# Substitutions in a nanobody modelled against a yeast Cx9C protein

The target was an IMS import disulfide relay-system CHCH-CHCH-like Cx9C domain-containing protein from the budding yeasts (Saccharomycetales). Its site was largely helical, with aliphatic and aromatic side chains interspersed with polar ones.

Target sequence: MDQTKPGFLDQFLLEDISRHCPHQFLSFHQCMTLPQPDPNQCFQQQVDLTKCIKTSVPSFAKIQNECFGKMQAYEACLKMNKSNTKSCSHELQNLRNCAFGTIDK

Starting binder, a 124-residue nanobody (VHH): DVQLVESGGGLVQAGGSLRLSCAASGFTFSNAIMYWGRQAPGKGREWVSGILIGSDVTAYASSVKGRFTISRDNAKNTLYLQMNNLKPEDTALYYCARTEYYFNFDPFPGPTHWGQGTQVTVSS

Structure prediction before any mutation:
């Protein structure tokens, strides 16, 4: 297993999402792949997928449990930096490191 | 350097069948949502069919459901579209595409890569 490559966390989580929320993910994908100048056009599909991830994806639930503080820190940073989310890269990386440790077991 | 190379297009009579292939390289094929799109002359690009990573769940545009079947062979890095009962309105340039997804605690699409396409022409 090559856990050092970029994207391993993404792959693991996206496979788990595909397993537990397949119709929501495909609906979101179908919407996002149309040429869309309006990012809000897929808002409902995004909401439906996010709700399914939070309620039905076991790996996400585990990350929420084990990485709650880092998730709160990232969300708080985004709230304070709405026009410059890139300034939250440290908080995102801390959350991703915690999440990676969670799935590596 | 993502490469997607379509083949299998051609001229076919209405009611006929074609099987399109898309040879993929330059990325981890099993990690991407793969799909087919088409563009008829003078029209915008239309999503045709997609296949999900991990679960092989598929979806189809309503205009092709029941007639087209998407599949993939991860060992050969190849995406397929079996097209049956073809109609003149299916005439289009057909191209495969891939979109990688990222998960920053919401899924969002990364770059989309398109092939050059293969022409399908259905005569009445």
């Amino acid at each position: 297993m090559d856990q050092t490559k970029p994207g391993f966390l993404d792959q693991f989580l996206l496979e788990d999402i595909s397993r537990h929320c397949p119709h929501q993910f495909l609906s979101f994908h179908q919407c996002m792949t149309l040429p869309q100048p309006d990012p809000n056009q897929c808002f409902q599909q995004q909401v439906d997928l996010t709700k399914c991830i939070k309620t039905s994806v076991p790996s996400f639930a585990k990350i929420q449990n084990e990485c709650f503080g880092k998730m709160q820190a990232y969300e708080a940073c985004l709230k304070m930096n709405k026009s410059n989310t890139k300034s939250c890269s440290h908080e995102l990386q801390n959350l991703r490191n915690c999440a990676f440790g969670t799935i590596d077991k | 350097d993502v490469q997607l190379v379509e083949s299998g297009g051609g001229l076919v009579q209405a009611g006929g069948s074609l099987r399109l292939s898309c040879a993929a390289s330059g990325f981890t094929f099993s990690n991407a949502i793969m799909y087919w799109g088409r563009q008829a002359p003078g029209k915008g690009r239309e999503w045709v069919s997609g296949i999900l990573i991990g679960s092989d769940v598929t979806a189809y545009a309503s205009s092709v459901k029941g007639r087209f079947t998407i599949s993939r062979d991860n060992a050969k890095n190849t995406l397929y579209l079996q097209m049956n009962n073809l109609k003149p309105e299916d005439t289009a340039l057909y191209y495969c595409a891939r979109t990688e997804y990222y998960f920053n605690f919401d899924p969002f699409p990364g770059p989309t890569h398109w092939g050059q396409g293969t022409q399908v022409t259905v005569s009445s």

Numbering runs sequentially along each chain and follows no antibody scheme. At the start, the binder's CDR1 and CDR2 loops lay along the target between Gln11 and Thr33, while CDR3 also reached more distant positions, including target Ile53, Phe60 and Leu95. All structures and changes in binding were computed, and none was measured. Each round was built on the running best and compared with it.

1. The L52D, T99V and F103Y variant, modelled with the target, was seemingly a weaker binder. In CDR2, Leu52 had rested against target Ser18, Pro22, Phe25 and Leu26. In CDR3, Phe103 had met target Leu13, Ile17, Ile53 and Phe60, while Thr99 made little contact. The variant could not be placed reliably. A charge or hydroxyl is costly to bury among nonpolar groups, which may explain the loss.

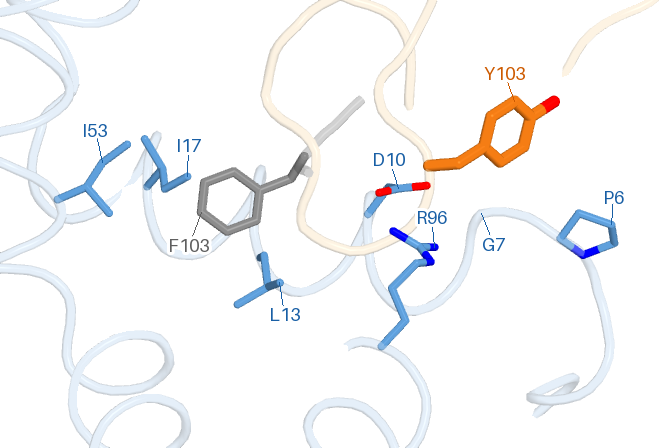
F103Y, laid onto the earlier pose, with the old side chain gray, the new one orange and target residues, including Leu13, Ile17 and Ile53, blue. Throughout, dashed lines are the polar contacts of just the one model drawn; the discussion ignores those that don't recur across predictions.

2. With T99V, F105W and P109L, all in CDR3, predicted binding went down. Binder Phe105 had nestled among target Met71, Leu95 and Ala99, and binder Pro109 against target Met32. No dependable model of the new complex emerged. Tryptophan may have been too bulky, or removing proline may have loosened the loop.

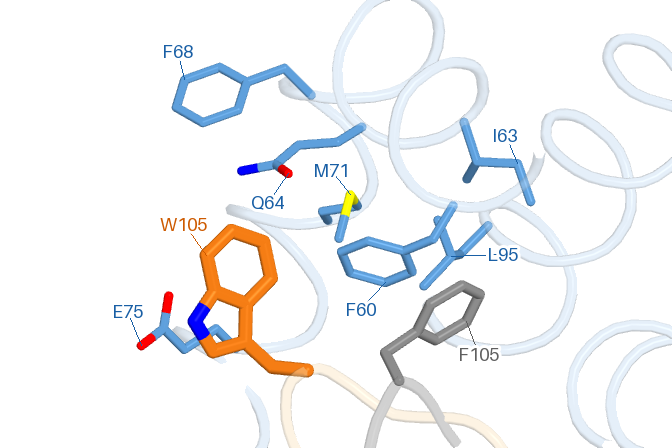
F105W with target Phe60, Ile63, Met71 and Leu95.

3. Binding was evaluated for V57L and N104Y, which together were predicted to hurt it. Val57 in CDR2 had touched target Pro22 and Leu26, and Asn104 in CDR3 had touched target Leu92. Both replacements were larger, so crowding was plausible, but the variant's placement was too uncertain to show it.

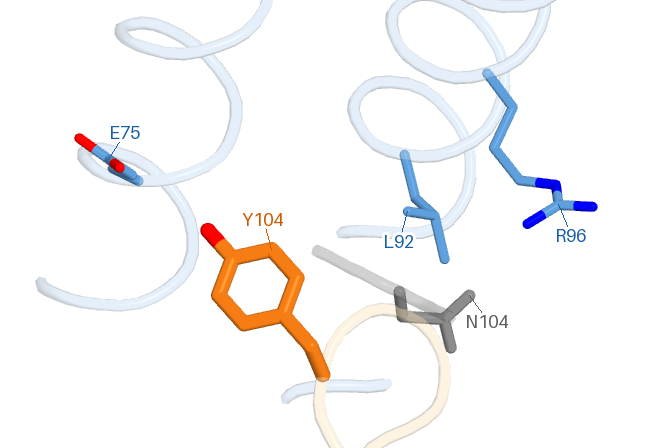
N104Y, laid onto the earlier pose, with target Glu75, Leu92 and Arg96.

4. The N31W variant, altered in CDR1, seemed no different as a binder when modelled. Tryptophan leaned on target Gln11 just as asparagine had, and its much larger ring found no further partner. The substitution was not kept.

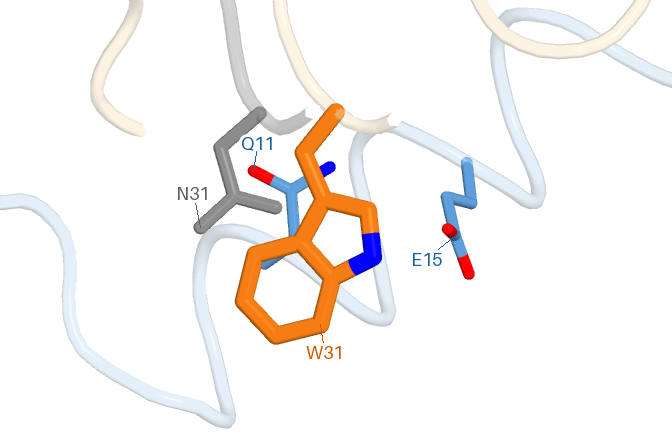
N31W with target Gln11 and Glu15.

5. With N31Y, predicted binding stayed about level. Tyrosine kept the contact with target Gln11 and also reached Glu15. Resting a ring on these flexible polar side chains probably offered little, and the binder retained Asn31.

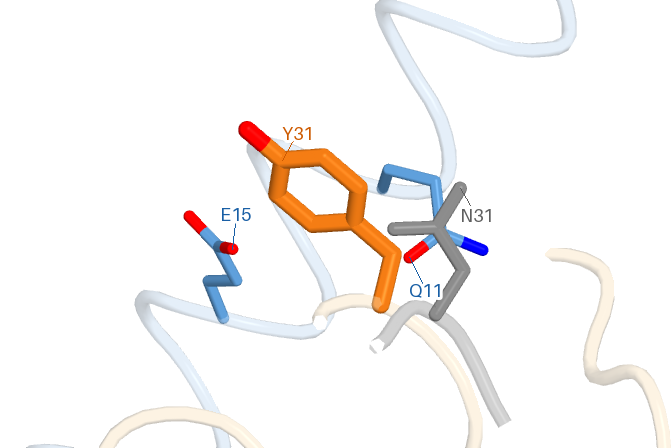
N31Y with target Gln11 and Glu15.

6. The CDR3 substitution D106L was predicted neither to help nor to hurt binding. Aspartate had formed a hydrogen bond with target Thr50, whereas leucine simply lay against it. Either the bond was worth little or the new packing compensated for it. The starting design remained the running best.

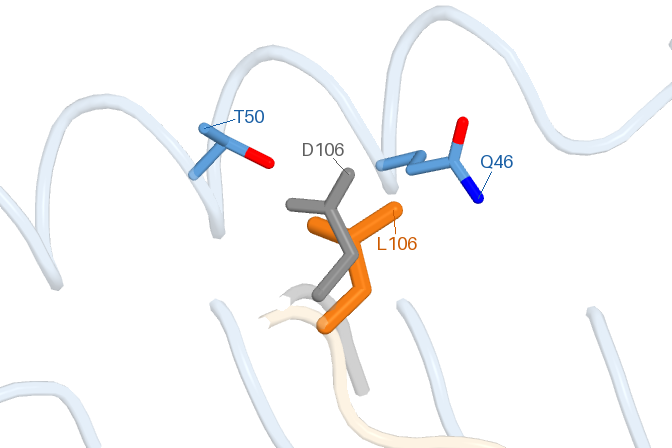
D106L with target Gln46 and Thr50.

7. The N104D variant, modelled in the complex, was seemingly a stronger binder and became the running best. Both side chains touched target Leu92. Elsewhere, binder Trp47 gained contact with target His29 and binder Phe103 with target Leu14, while binder Asn31 slipped from target Gln11. Aspartate adds a negative charge at nearly the same size, which may have suited nearby target Arg96, although no salt bridge was identified.

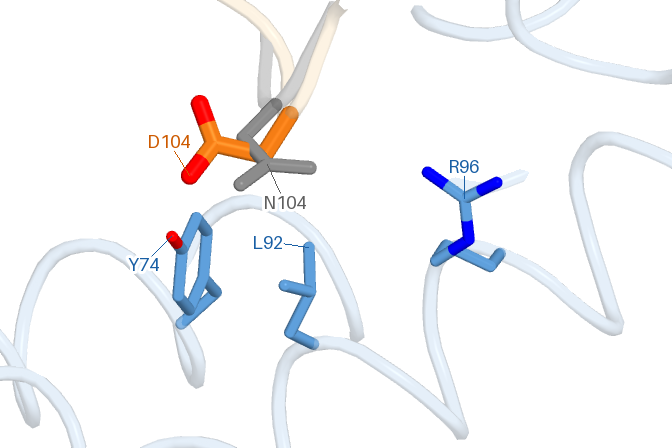
N104D with target Tyr74, Leu92 and Arg96.

8. With S30M in CDR1 and G50S in CDR2, predicted binding fell sharply. The original residues had only grazed target Gln11 and Leu26, respectively, and the variant had no trustworthy placement. Such slight contacts did not explain the loss, though position 50 may have lacked room for a side chain.

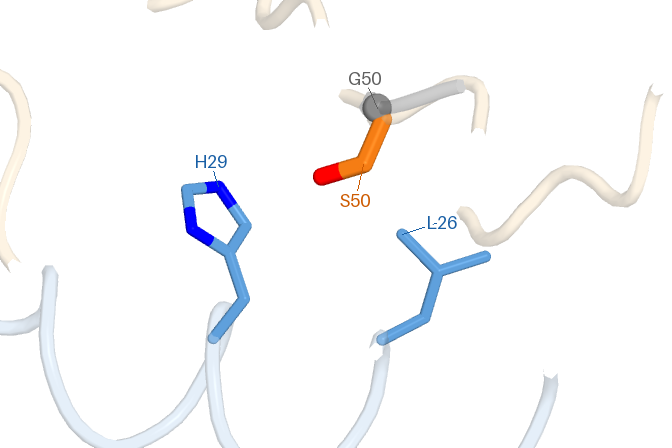
G50S, laid onto the earlier pose, with target Leu26 and His29.

9. Binding was evaluated for Y35H, F103S and D106L, which were predicted to hurt it severely. Tyr35 in CDR1 had met target His29 and Thr33, and binder Phe103 had sat among target Asp10, Leu13, Leu14, Ile17 and Phe60. The new contacts could not be established. Since D106L alone had been tolerated earlier, suspicion fell on the other substitutions, particularly the small, polar serine in a mostly hydrophobic patch.

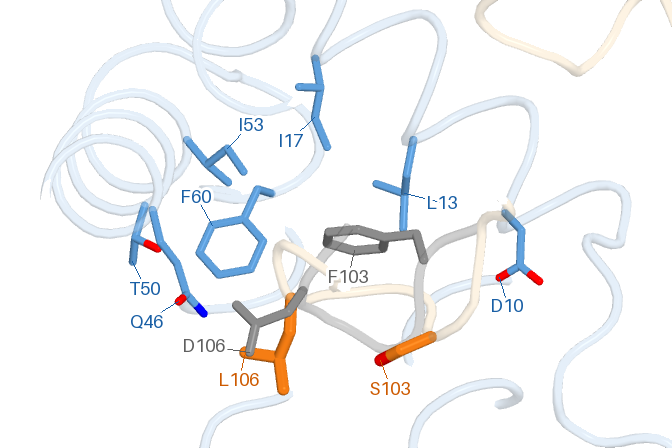
F103S and D106L with target Leu13, Ile17, Gln46, Thr50 and Phe60.

10. The modelled P107I variant seemed about as good a binder as the running best and was not kept. This CDR3 proline had touched target Leu49. Isoleucine also reached target Leu14, Phe25 and Phe28, and its backbone formed a hydrogen bond with target Gln46. The loss of proline's rigidity may have offset the broader contact.

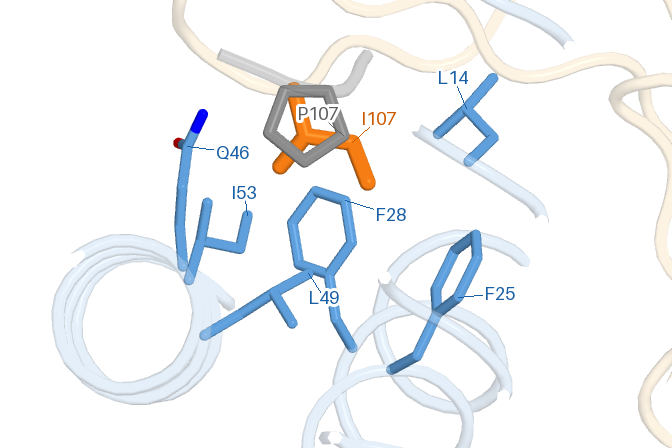
P107I with target Leu14, Phe25, Phe28, Gln46 and Leu49.

11. With V57H and D104F, predicted binding went down. Binder Val57 had lain against target Pro22, His23 and Leu26, and binder Asp104 against target Leu92. The variant's position was uncertain. As in round 3, a larger residue at 57 accompanied an aromatic one at 104, suggesting that at least one position preferred a compact side chain.

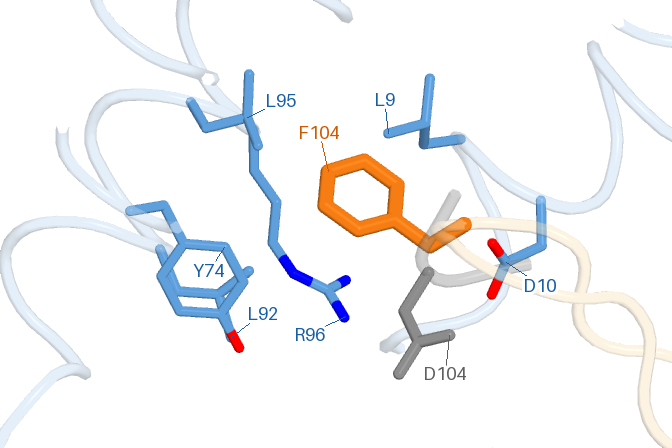
D104F with target Tyr74, Leu92, Leu95 and Arg96.

12. P109T was predicted to hurt binding. Threonine kept proline's contact with target Met32. Binder Asn31 even gained packing and a backbone hydrogen bond with target Gln11, and binder Ile53 regained target Leu14. The contacts therefore did not explain the decline, and proline may have mattered for shaping CDR3.

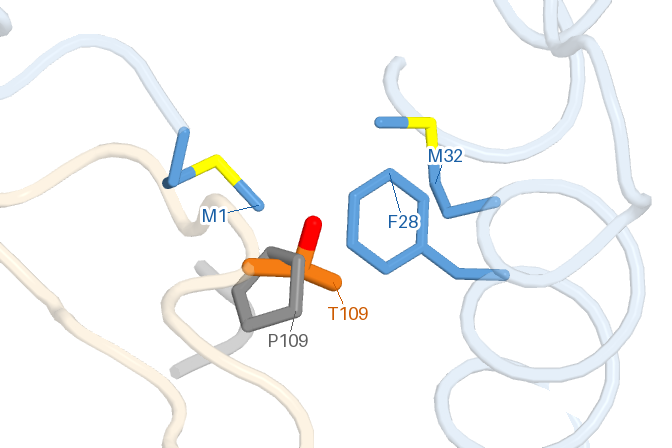
P109T with target Met1, Phe28 and Met32.

13. The F29Y and L52I variant, modelled with the target, was seemingly a stronger binder, and both substitutions joined N104D in the running best. Neither ring at CDR1 position 29 touched the target consistently, and binder Ile52 met the same target residues as leucine had: Ser18, Pro22, Phe25 and Leu26. The contacts revealed neither why the pair helped nor which member was responsible.

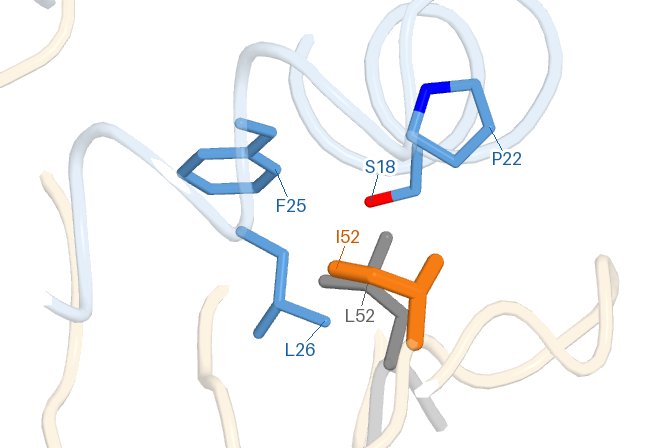
L52I with target Ser18, Pro22, Phe25 and Leu26.

14. With S30G, A32I and P111I, predicted binding went up, and all were carried forward. In CDR1, Ser30 had rested on target Gln11 and Glu15, whereas glycine made a backbone hydrogen bond to Gln11. Binder Ile32 reached target Leu14, Glu15 and Phe25, where alanine had made no lasting contact. CDR3 position 111 still had no steady partner. Binder Tyr29 now met target Pro6, Gly7 and Phe8, although binder Trp47 lost target Thr33. Added hydrophobic packing and a resettled CDR1 were plausible causes, but their shares could not be separated.

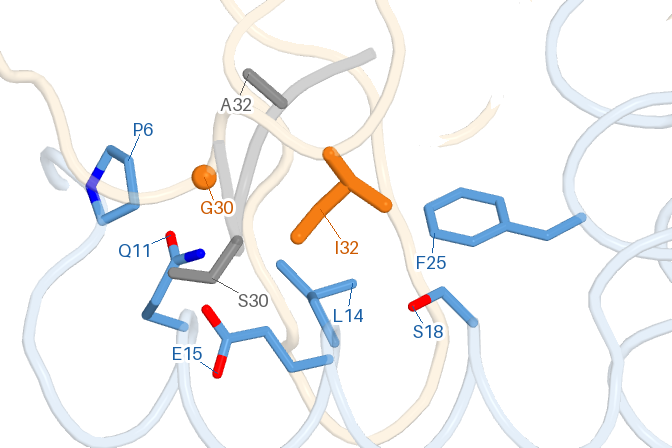
A32I and S30G with target Gln11, Leu14, Glu15 and Phe25.

15. Binding was evaluated for I32R, F105I and P109I, which were predicted to hurt it greatly. Binder Phe105 had by now been surrounded by target Phe60, Ile63, Met71, Tyr74, Leu92, Leu95, Arg96 and Ala99. The variant, which yielded no convincing pose, gave up that ring, put a charge at the position facing target Leu14 and Phe25, and removed the proline beside target Met32. Any of these could have contributed.

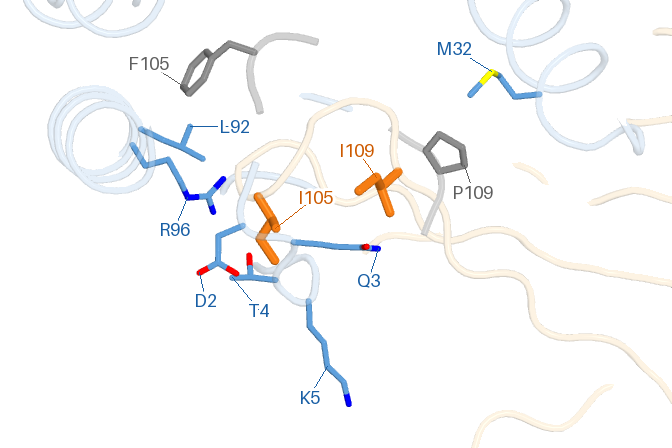
F105I and P109I, laid onto the earlier pose, with target Met32, Leu92 and Arg96.

16. The modelled Y29F, G30S and N31Y variant was seemingly a much weaker binder. Binder position 29 lost target Pro6, Gly7, Phe8 and Gln11, and position 30 lost its backbone hydrogen bond, while position 31 still only brushed Gln11. Contacts with target Gln3, Glu15 and Arg96 also lapsed. Because N31Y alone had been neutral earlier, the reversions at 29 and 30 were the likelier causes.

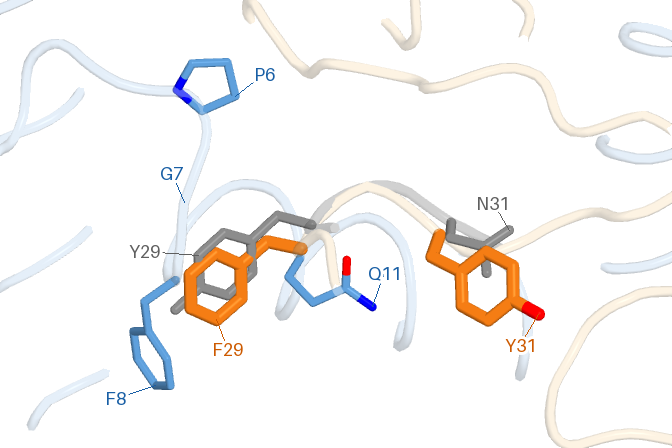
Y29F and N31Y with target Pro6, Gly7, Phe8 and Gln11.

17. With G30P and F105E, predicted binding dropped steeply. Binder Pro30 preserved the backbone hydrogen bond to target Gln11, but binder Glu105 held none of phenylalanine's contacts, and its neighbour Asp104 lost target Leu92. The cost of burying a carboxylate in a hydrophobic pocket was the probable cause. Proline could not be cleared, however, as binder Tyr29 also lost target Pro6.

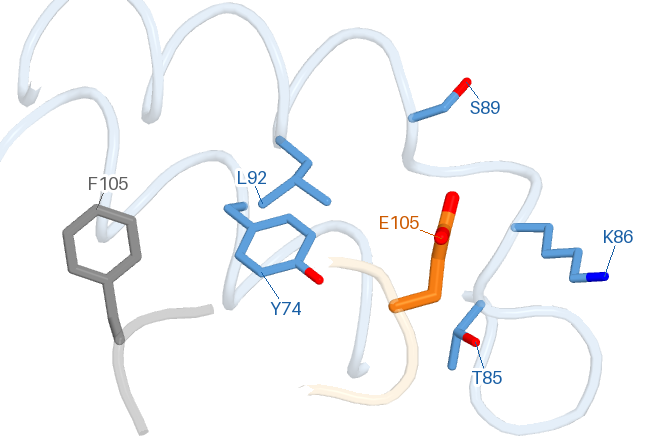
F105E, with the old binder laid onto the new pose, alongside target Tyr74, Ser89 and Leu92.

18. T99N and Y101N, both in CDR3, were predicted to hurt binding badly. Thr99 had merely skimmed target His29 and Thr33, whereas Tyr101 had pressed against target Leu14, Phe25, Phe28 and His29 and formed a hydrogen bond with that histidine. The variant could not be positioned with confidence. Asparagine can form hydrogen bonds, but it presumably lacked the reach and aromatic surface to replace tyrosine.

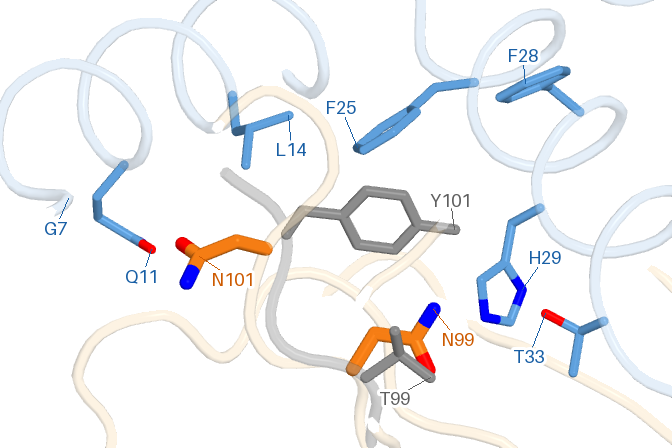
Y101N and T99N with target Leu14, Phe25, Phe28, His29 and Thr33.

19. The I32N variant, modelled in the complex, was seemingly a far weaker binder. Asparagine kept none of isoleucine's contacts with target Leu14, Glu15 and Phe25, and binder Tyr29 came away from target Pro6, Gly7 and Phe8. New contacts from binder Asn31 to target Glu15, and from binder Tyr102 to target Thr4 and Lys5, did not compensate. This single substitution suggested that a hydrophobic residue at 32 helped seat the surrounding loop.

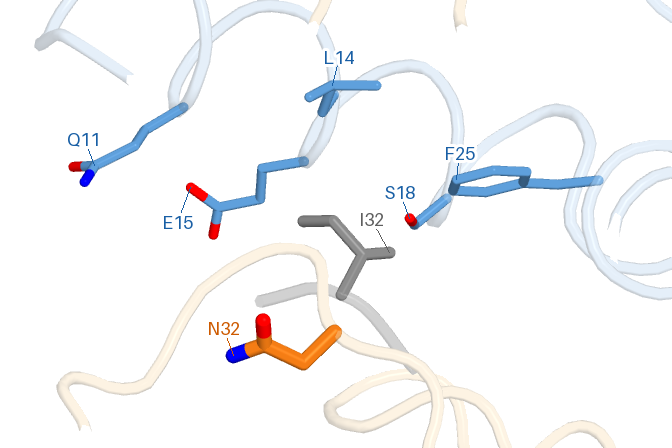
I32N with target Leu14, Glu15 and Phe25.

The best design overall came from round 14. It carried F29Y, S30G, A32I, L52I, N104D and P111I, had a confidently modelled interface, and was predicted to bind far better than the starting nanobody.

Final sequence: DVQLVESGGGLVQAGGSLRLSCAASGFTYGNIIMYWGRQAPGKGREWVSGIIIGSDVTAYASSVKGRFTISRDNAKNTLYLQMNNLKPEDTALYYCARTEYYFDFDPFPGITHWGQGTQVTVSS

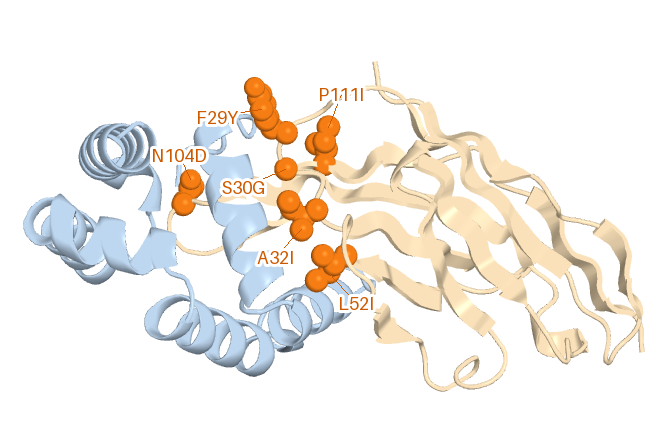
The whole final complex, with the target pale blue, the binder pale orange and the side chains that differ from the start as orange spheres.

The predictions favored a binder that covered this target's hydrophobic patches with aromatic CDR3 residues: Tyr101 against target Phe25, Phe28 and His29, Phe103 against target Leu13, Ile17 and Phe60, and Phe105 in the pocket around target Met71 and Leu95. These were changed only alongside other residues, so their individual importance was inferred. Single substitutions gave firmer support to aspartate at binder position 104, proline at 109 and hydrophobic isoleucine at 32. The favored CDR1 also combined Tyr29, against the target's N-terminal segment, with Gly30, while CDR2 offered the aliphatic Ile52 and Val57.

Aromatic residues at binder position 31, leucine at 106 and isoleucine at 107 brought no predicted gain, even where they added contacts. The predictions disfavored designs that put charged or small polar residues at 32, 52, 101, 103 or 105, replaced Pro109, or enlarged positions 57 and 104, or 30 and 50, together.